The target is a HicB-like antitoxin domain-containing protein from an unclassified Mesorhizobium.

Target sequence: MMDRLEYPVVIAPLSAEDGGGFSALVPDLPGCVSDGDTPEEAIANVQDAIASWIEAAHELGRSIPRPSRKLAFA

Starting nanobody, numbered sequentially along the chain: QVQLQESGGGLVQAGGSLRLSCTTSGFTEILYVISWFRQAPGEEREFVGRITVFDGLTRYADSVKGRFTISRDNAKNTFYLQMNSLKTEDTAVYYCAADTEDSPGKYWGQGTQVTVSS

This is the structural model for those sequences.
Amino acid sequence: MMDRLEYPVVIAPLSAEDGGGFSALVPDLPGCVSDGDTPEEAIANVQDAIASWIEAAHELGRSIPRPSRKLAFA
Amino acid sequence: QVQLQESGGGLVQAGGSLRLSCTTSGFTEILYVISWFRQAPGEEREFVGRITVFDGLTRYADSVKGRFTISRDNAKNTFYLQMNSLKTEDTAVYYCAADTEDSPGKYWGQGTQVTVSS
């Protein structure tokens, strides 16, 4: 893949009761979530998860959702 | 209709090993994360570890890192907690919990007792 993946990602802190660190969620790709000890790690890990999600979708012959243009709604 | 059921708890000697299972059923939502927690009598519930369901990425509490491993059986909708080099301090009720796409909170299992004797 030559192009960069531009899917919006939601990063949120995890509480100490949930082990700390940060979660990363990709709203456009069902089930595509990851986490990390820092926001930077969570972002890096979710980029790997996005690539894997797209590869799996290709292998299954599924259409790949387009990236949303905005994360927030009113 | 959603269920998480832990099993595999019991009595084991220090230094030993035990594998817990968490079987999921009735989920119509996408499972994001399966976590393990534990609670000893009179103490607050403690995070043990978790697995991100899609990519299999795991994280562990420092107290169990290197000794416990979370894995998944794709065919059985079952997640495992392999506990090695057990210590008496690991004695607790162990819970699995699920985070899903649509839930604001976790779904919890009933718990399974692990007792580590010296």

All structures and binding effects described here are inferred by computation, not measured.

What does Y32L, in the binder's CDR1, do? It is expected to enhance affinity. Tyr32 rests against target Leu25, Gly31 and Val33. Leucine keeps the latter two contacts, and binder Glu101 gains a hydrogen bond to the backbone of target Gly31. The smaller side chain may let the neighboring loop settle closer. This candidate becomes the template, the design on which further edits are made.

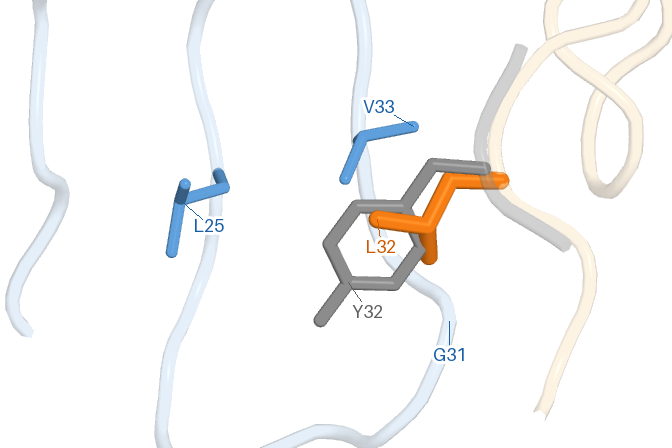
Y32L beside target Leu25, Gly31 and Val33, with the old side chain gray, the new one orange and target residues blue. The close-ups each come from a single predicted structure, whose polar contacts are dashed; the text goes by what most predictions agree on, which may be fewer bonds.

How does R50E/D55E, in CDR2, fare? It gives a large predicted loss. In the template, Arg50 forms a salt bridge with target Asp35 and a hydrogen bond to the backbone of target Asp18, while binder Asp55 only grazes the surface. The candidate has no reliable modelled placement. A negative charge facing those aspartates is the likely cause, though the edits are not separated.

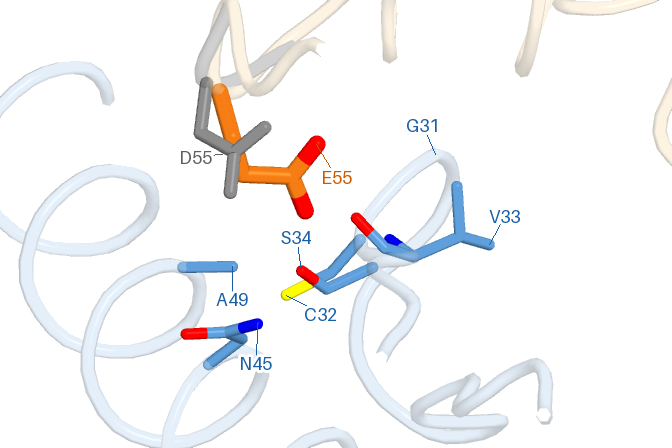
D55E overlaid on the template's pose, near target Val33, Ser34, Asn45 and Ala49.

What if two CDR2 arginines become neutral, with R50N/R59A? The pair is computed to be strongly unfavorable. Binder Arg59 normally lies against target Asp35, pairs with Asp37 and hydrogen-bonds to the Gly20 backbone. With it and Arg50 gone, no convincing complex emerges, probably because this acidic patch loses two positive partners.

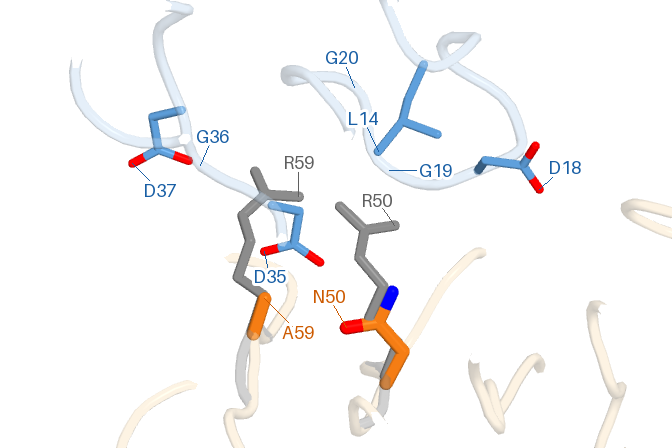
R50N/R59A overlaid on the template's pose, with target Asp18, Gly20, Asp35 and Asp37.

How does R59N behave as a single edit? It is expected to reduce affinity sharply. Asparagine can donate hydrogen bonds, but it is short and neutral and cannot replace the salt bridge to target Asp37. The binding mode becomes uncertain even with the binder's Arg50 intact.

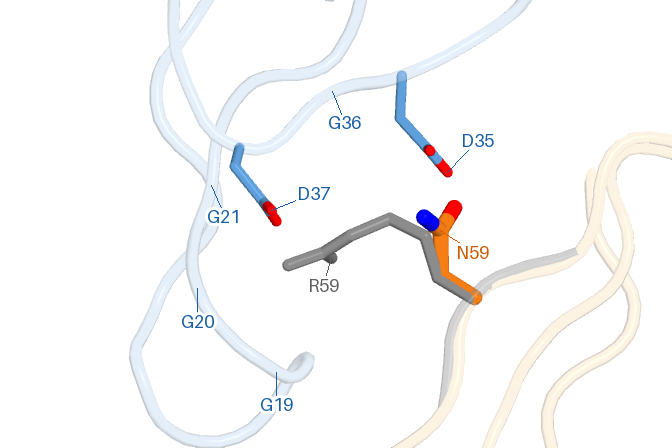
R59N superimposed on the template's pose, near target Gly20, Asp35 and Asp37.

What follows from R50L/R59K? A large loss is predicted, with no dependable bound arrangement. Leucine cannot make Arg50's polar links to target Asp18 and Asp35. Lysine keeps the charge at binder position 59 but lacks arginine's broad hydrogen-bonding head. Either edit could contribute.

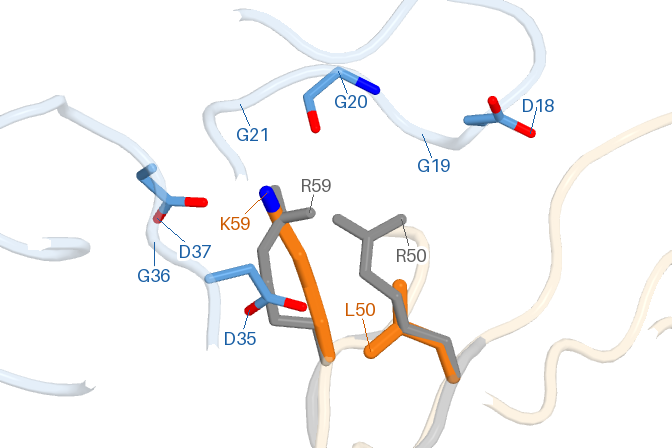
R50L/R59K overlaid on the template's pose, facing target Asp18, Asp35 and Asp37.

What happens with R50K, which preserves the charge? It is computed to be unfavorable, though less severely than the paired edits at this position. The binder again cannot be placed with confidence. Charge alone seems insufficient: arginine's longer, forked side chain may be needed to reach both target Asp35 and the Asp18 backbone.

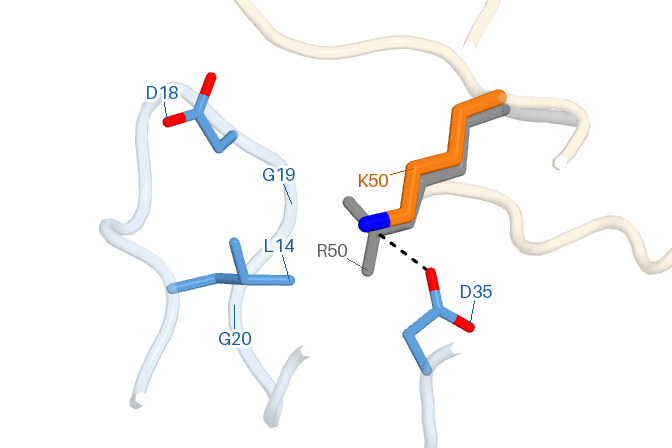
R50K near target Leu14, Asp18 and Asp35.

How does R50L/K106N compare with the template? It is expected to reduce affinity greatly. Lys106, in the binder's CDR3, forms a salt bridge with target Asp18, so this candidate removes the charged partners of both Asp18 and Asp35. That plausibly explains the absence of a settled complex, but the cost of K106N itself is unknown.

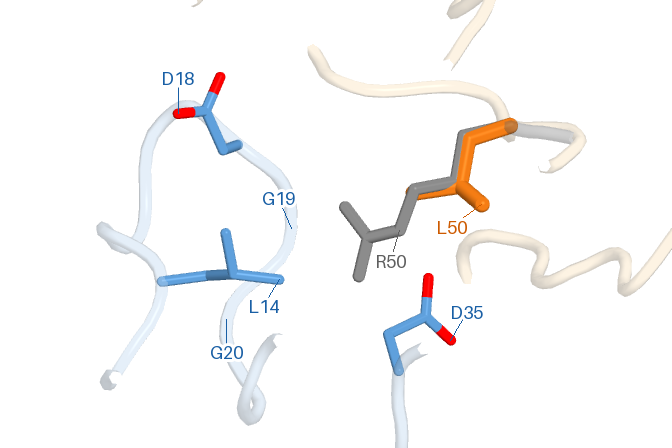
R50L superimposed on the template's pose, beside target Leu14, Asp18 and Asp35.

What is the effect of I30D/D55F? The result is a predicted loss. The new Phe55 meets Asp48, Ala49 and Ser52 on the target helix, and binder Leu57 picks up target Ser34. In CDR1, however, Asp30 gives up isoleucine's contact with target Pro30, and Leu32 leaves target Val33. The lost nonpolar packing may outweigh the added contacts.

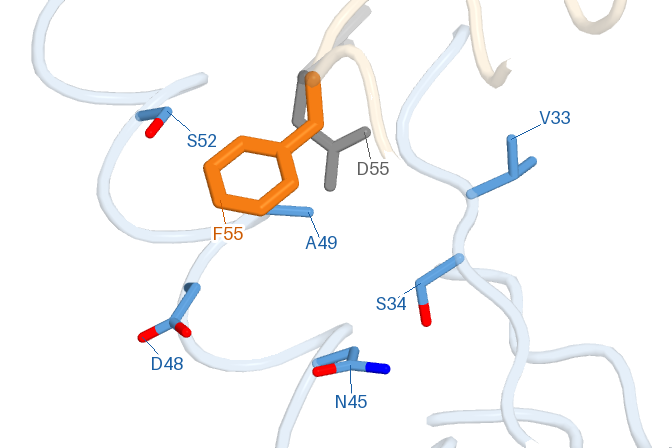
D55F beside target Asp48, Ala49 and Ser52.

Where does R50H/F54Y land? It is computed to be highly unfavorable, and its bound geometry is unresolved. Histidine is shorter than arginine and mostly uncharged, a poor substitute opposite target Asp35. Tyrosine adds a hydroxyl where binder Phe54 lies against target Ser52, Trp53 and Ala56. This pair cannot show how the cost divides.

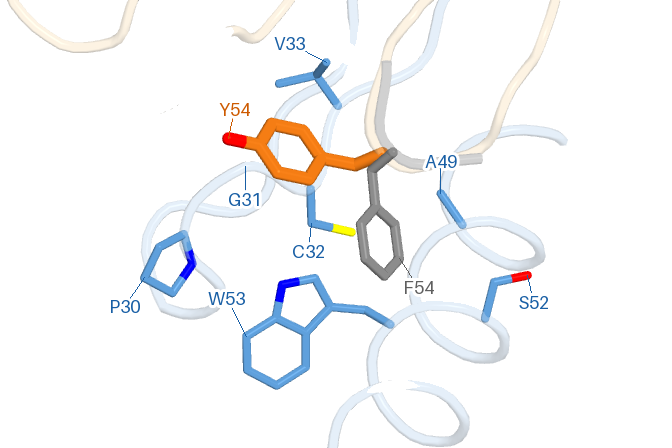
F54Y overlaid on the template's pose, near target Ala49, Ser52 and Trp53.

What does F54Y do by itself? It is expected to reduce affinity, though less than the pair. No trustworthy placement shows its new contacts, but the hydroxyl may add unwelcome bulk or polarity beside target Trp53 and Ala56.

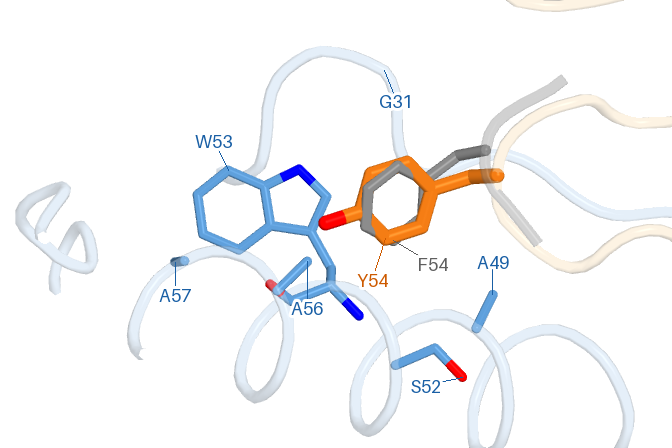
F54Y with target Ser52, Trp53 and Ala56.

And I30L/F54E? This candidate brings a large predicted loss and no well-defined complex. Leucine keeps a nonpolar group at the position facing target Pro30, whereas glutamate puts a charge where a ring lay against target Trp53. Burying that charge is the likelier problem, although neither edit is tested alone.

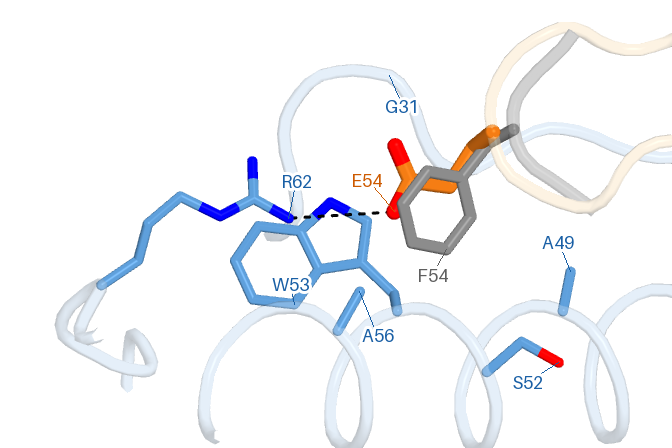
F54E near target Ser52, Trp53, Ala56 and Arg62.

How does glutamine serve in R59Q? The edit is computed to be very unfavorable, leaving the binder's position in doubt. Glutamine reaches farther than asparagine but still offers no charge to target Asp37, suggesting that a neutral amide is inadequate at either length.

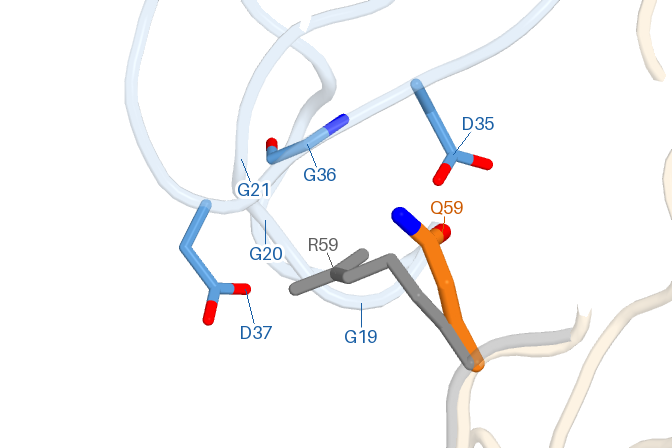
R59Q superimposed on the template's pose, beside target Gly20, Asp35 and Asp37.

What comes of L57I/R59W? A steep loss is predicted, without a credible binding mode. Isoleucine shifts the branching of a side chain that touches target Asn45, while tryptophan brings a bulky neutral ring to target Asp35 and Asp37. Given the single edits at binder position 59, losing arginine is probably explanation enough.

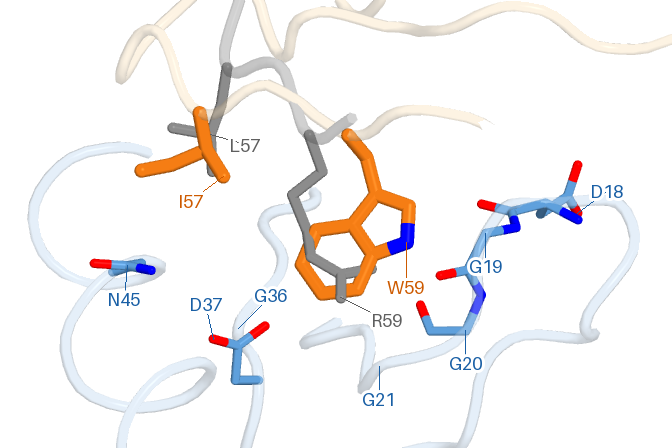
L57I/R59W near target Gly20, Asp37 and Asn45.

What happens when F54L replaces the ring with a branched chain? It is expected to enhance affinity. Leu54 keeps target Trp53 and trades Ser52 and Ala56 for Cys32 and Ala49. Binder Arg59 gains a salt bridge to target Asp35, while binder Thr52 loses touch with target Val33. A compact nonpolar group seems to fit better between the target's helix and its Cys32 loop. The template now carries Y32L/F54L.

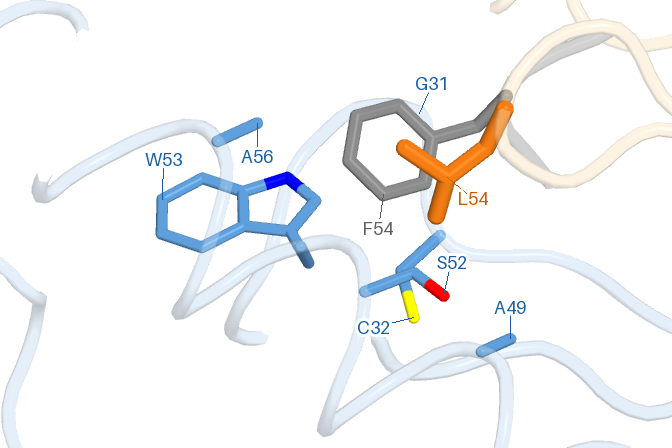
F54L among target Cys32, Ala49, Ser52, Trp53 and Ala56.

What does shortening that side chain with L54V do? It is computed to be roughly neutral. Valine loses target Cys32 but retains Ala49 and Trp53, which suggests that the helix contacts matter more. The template keeps leucine.

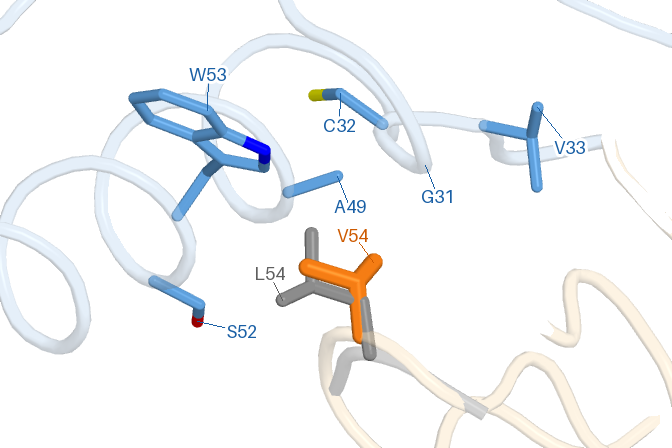
L54V beside target Cys32, Ala49 and Trp53.

How does R59H/K106E perform? It is expected to reduce affinity severely, and no clear placement is found. Histidine is unlikely to reproduce Arg59's salt bridges to target Asp35 and Asp37 or its bonds to the Gly19 and Gly20 backbone. Binder Glu106 would also repel target Asp18, which lysine attracts. Both edits may contribute.

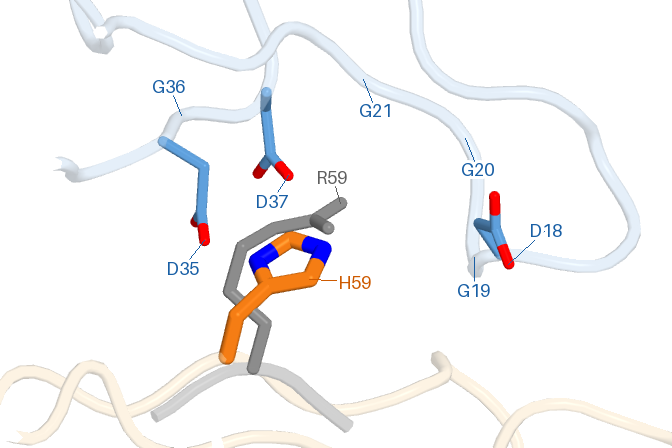
R59H near target Gly19, Gly20, Asp35 and Asp37.

What about I30D/L32M, both in CDR1? The outcome is a predicted loss. Methionine keeps leucine's contacts with target Gly31 and Val33, and binder Leu54 adds target Ser52, but Asp30 finds no lasting partner. Both candidates containing I30D lose the packing against target Pro30, which points to that edit without isolating it.

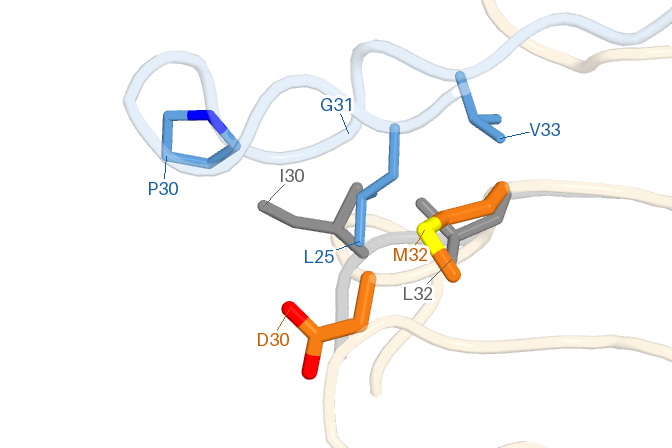
I30D/L32M with target Leu25, Pro30, Gly31 and Val33.

What does L57H/E101Q bring? It is computed to be favorable. Where Leu57 leaned on target Asn45, His57 hydrogen-bonds to both the side chain and backbone of target Asp35, and binder Arg59 adds contact with target Gly36. Gln101, like the glutamate before it, touches target Pro30 and bonds to the Gly31 backbone. Histidine's bonds are the more visible explanation, but removing a negative charge near an acidic target may also help. Both edits join the template.

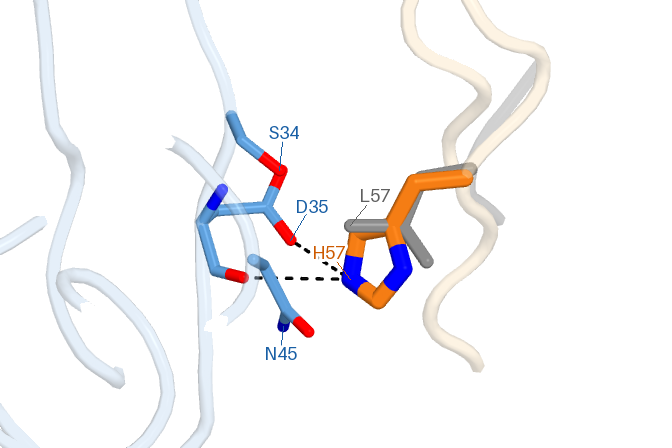
L57H beside target Ser34, Asp35 and Asn45.

How does I30Q affect this template? It produces a large predicted loss. Ile30 sits against target Pro30, whereas glutamine merely brushes Gly31, and binder Arg59 loses its salt bridge to target Asp35. The nonpolar contact may help position the binder across the wider interface. The template keeps isoleucine.

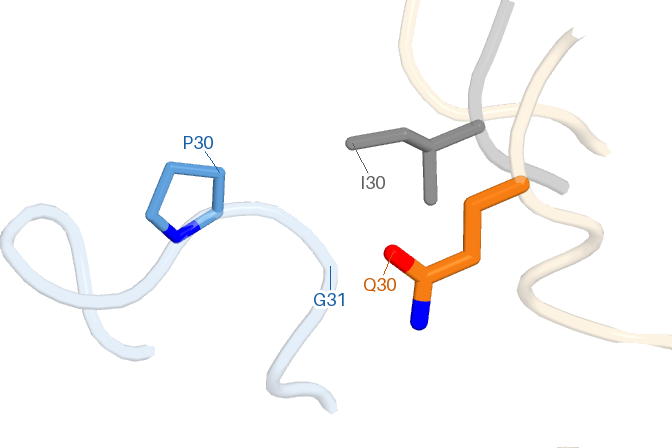
I30Q near target Pro30 and Gly31.

The best design of the series carries Y32L/F54L/L57H/E101Q. It shows a large predicted gain over the start, and its interface is modelled with moderate confidence.

Its sequence: QVQLQESGGGLVQAGGSLRLSCTTSGFTEILLVISWFRQAPGEEREFVGRITVLDGHTRYADSVKGRFTISRDNAKNTFYLQMNSLKTEDTAVYYCAADTQDSPGKYWGQGTQVTVSS

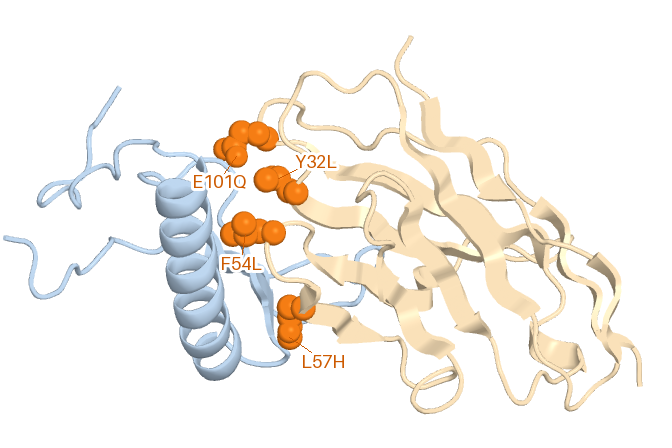
The whole final complex, with the target pale blue, the binder pale orange and side chains that differ from the start as orange spheres.

The predictions favor a binder that meets the target's acidic patch with positive charge and hydrogen bonds. Binder Arg50 pairs with target Asp35, and binder Arg59 engages target Asp35, Asp37 and the Gly19 and Gly20 backbone. Every candidate replacing either arginine is a predicted loss, even with lysine. Around them, binder His57 bonds to target Asp35, Lys106 pairs with target Asp18, and framework Phe47 rests on target Asp18 and Gly19, although their individual contributions are not isolated.

Elsewhere, the predictions favor compact nonpolar side chains: Ile30 against target Pro30, Leu32 against target Gly31 and Val33, and leucine or valine at binder position 54 against target Ala49 and Trp53. At binder position 101, either glutamine or glutamate reaches the target's Gly31 backbone. The predictions argue against acidic residues facing the target's aspartates, polar residues at binder position 30, and bulky or charged residues at binder position 54.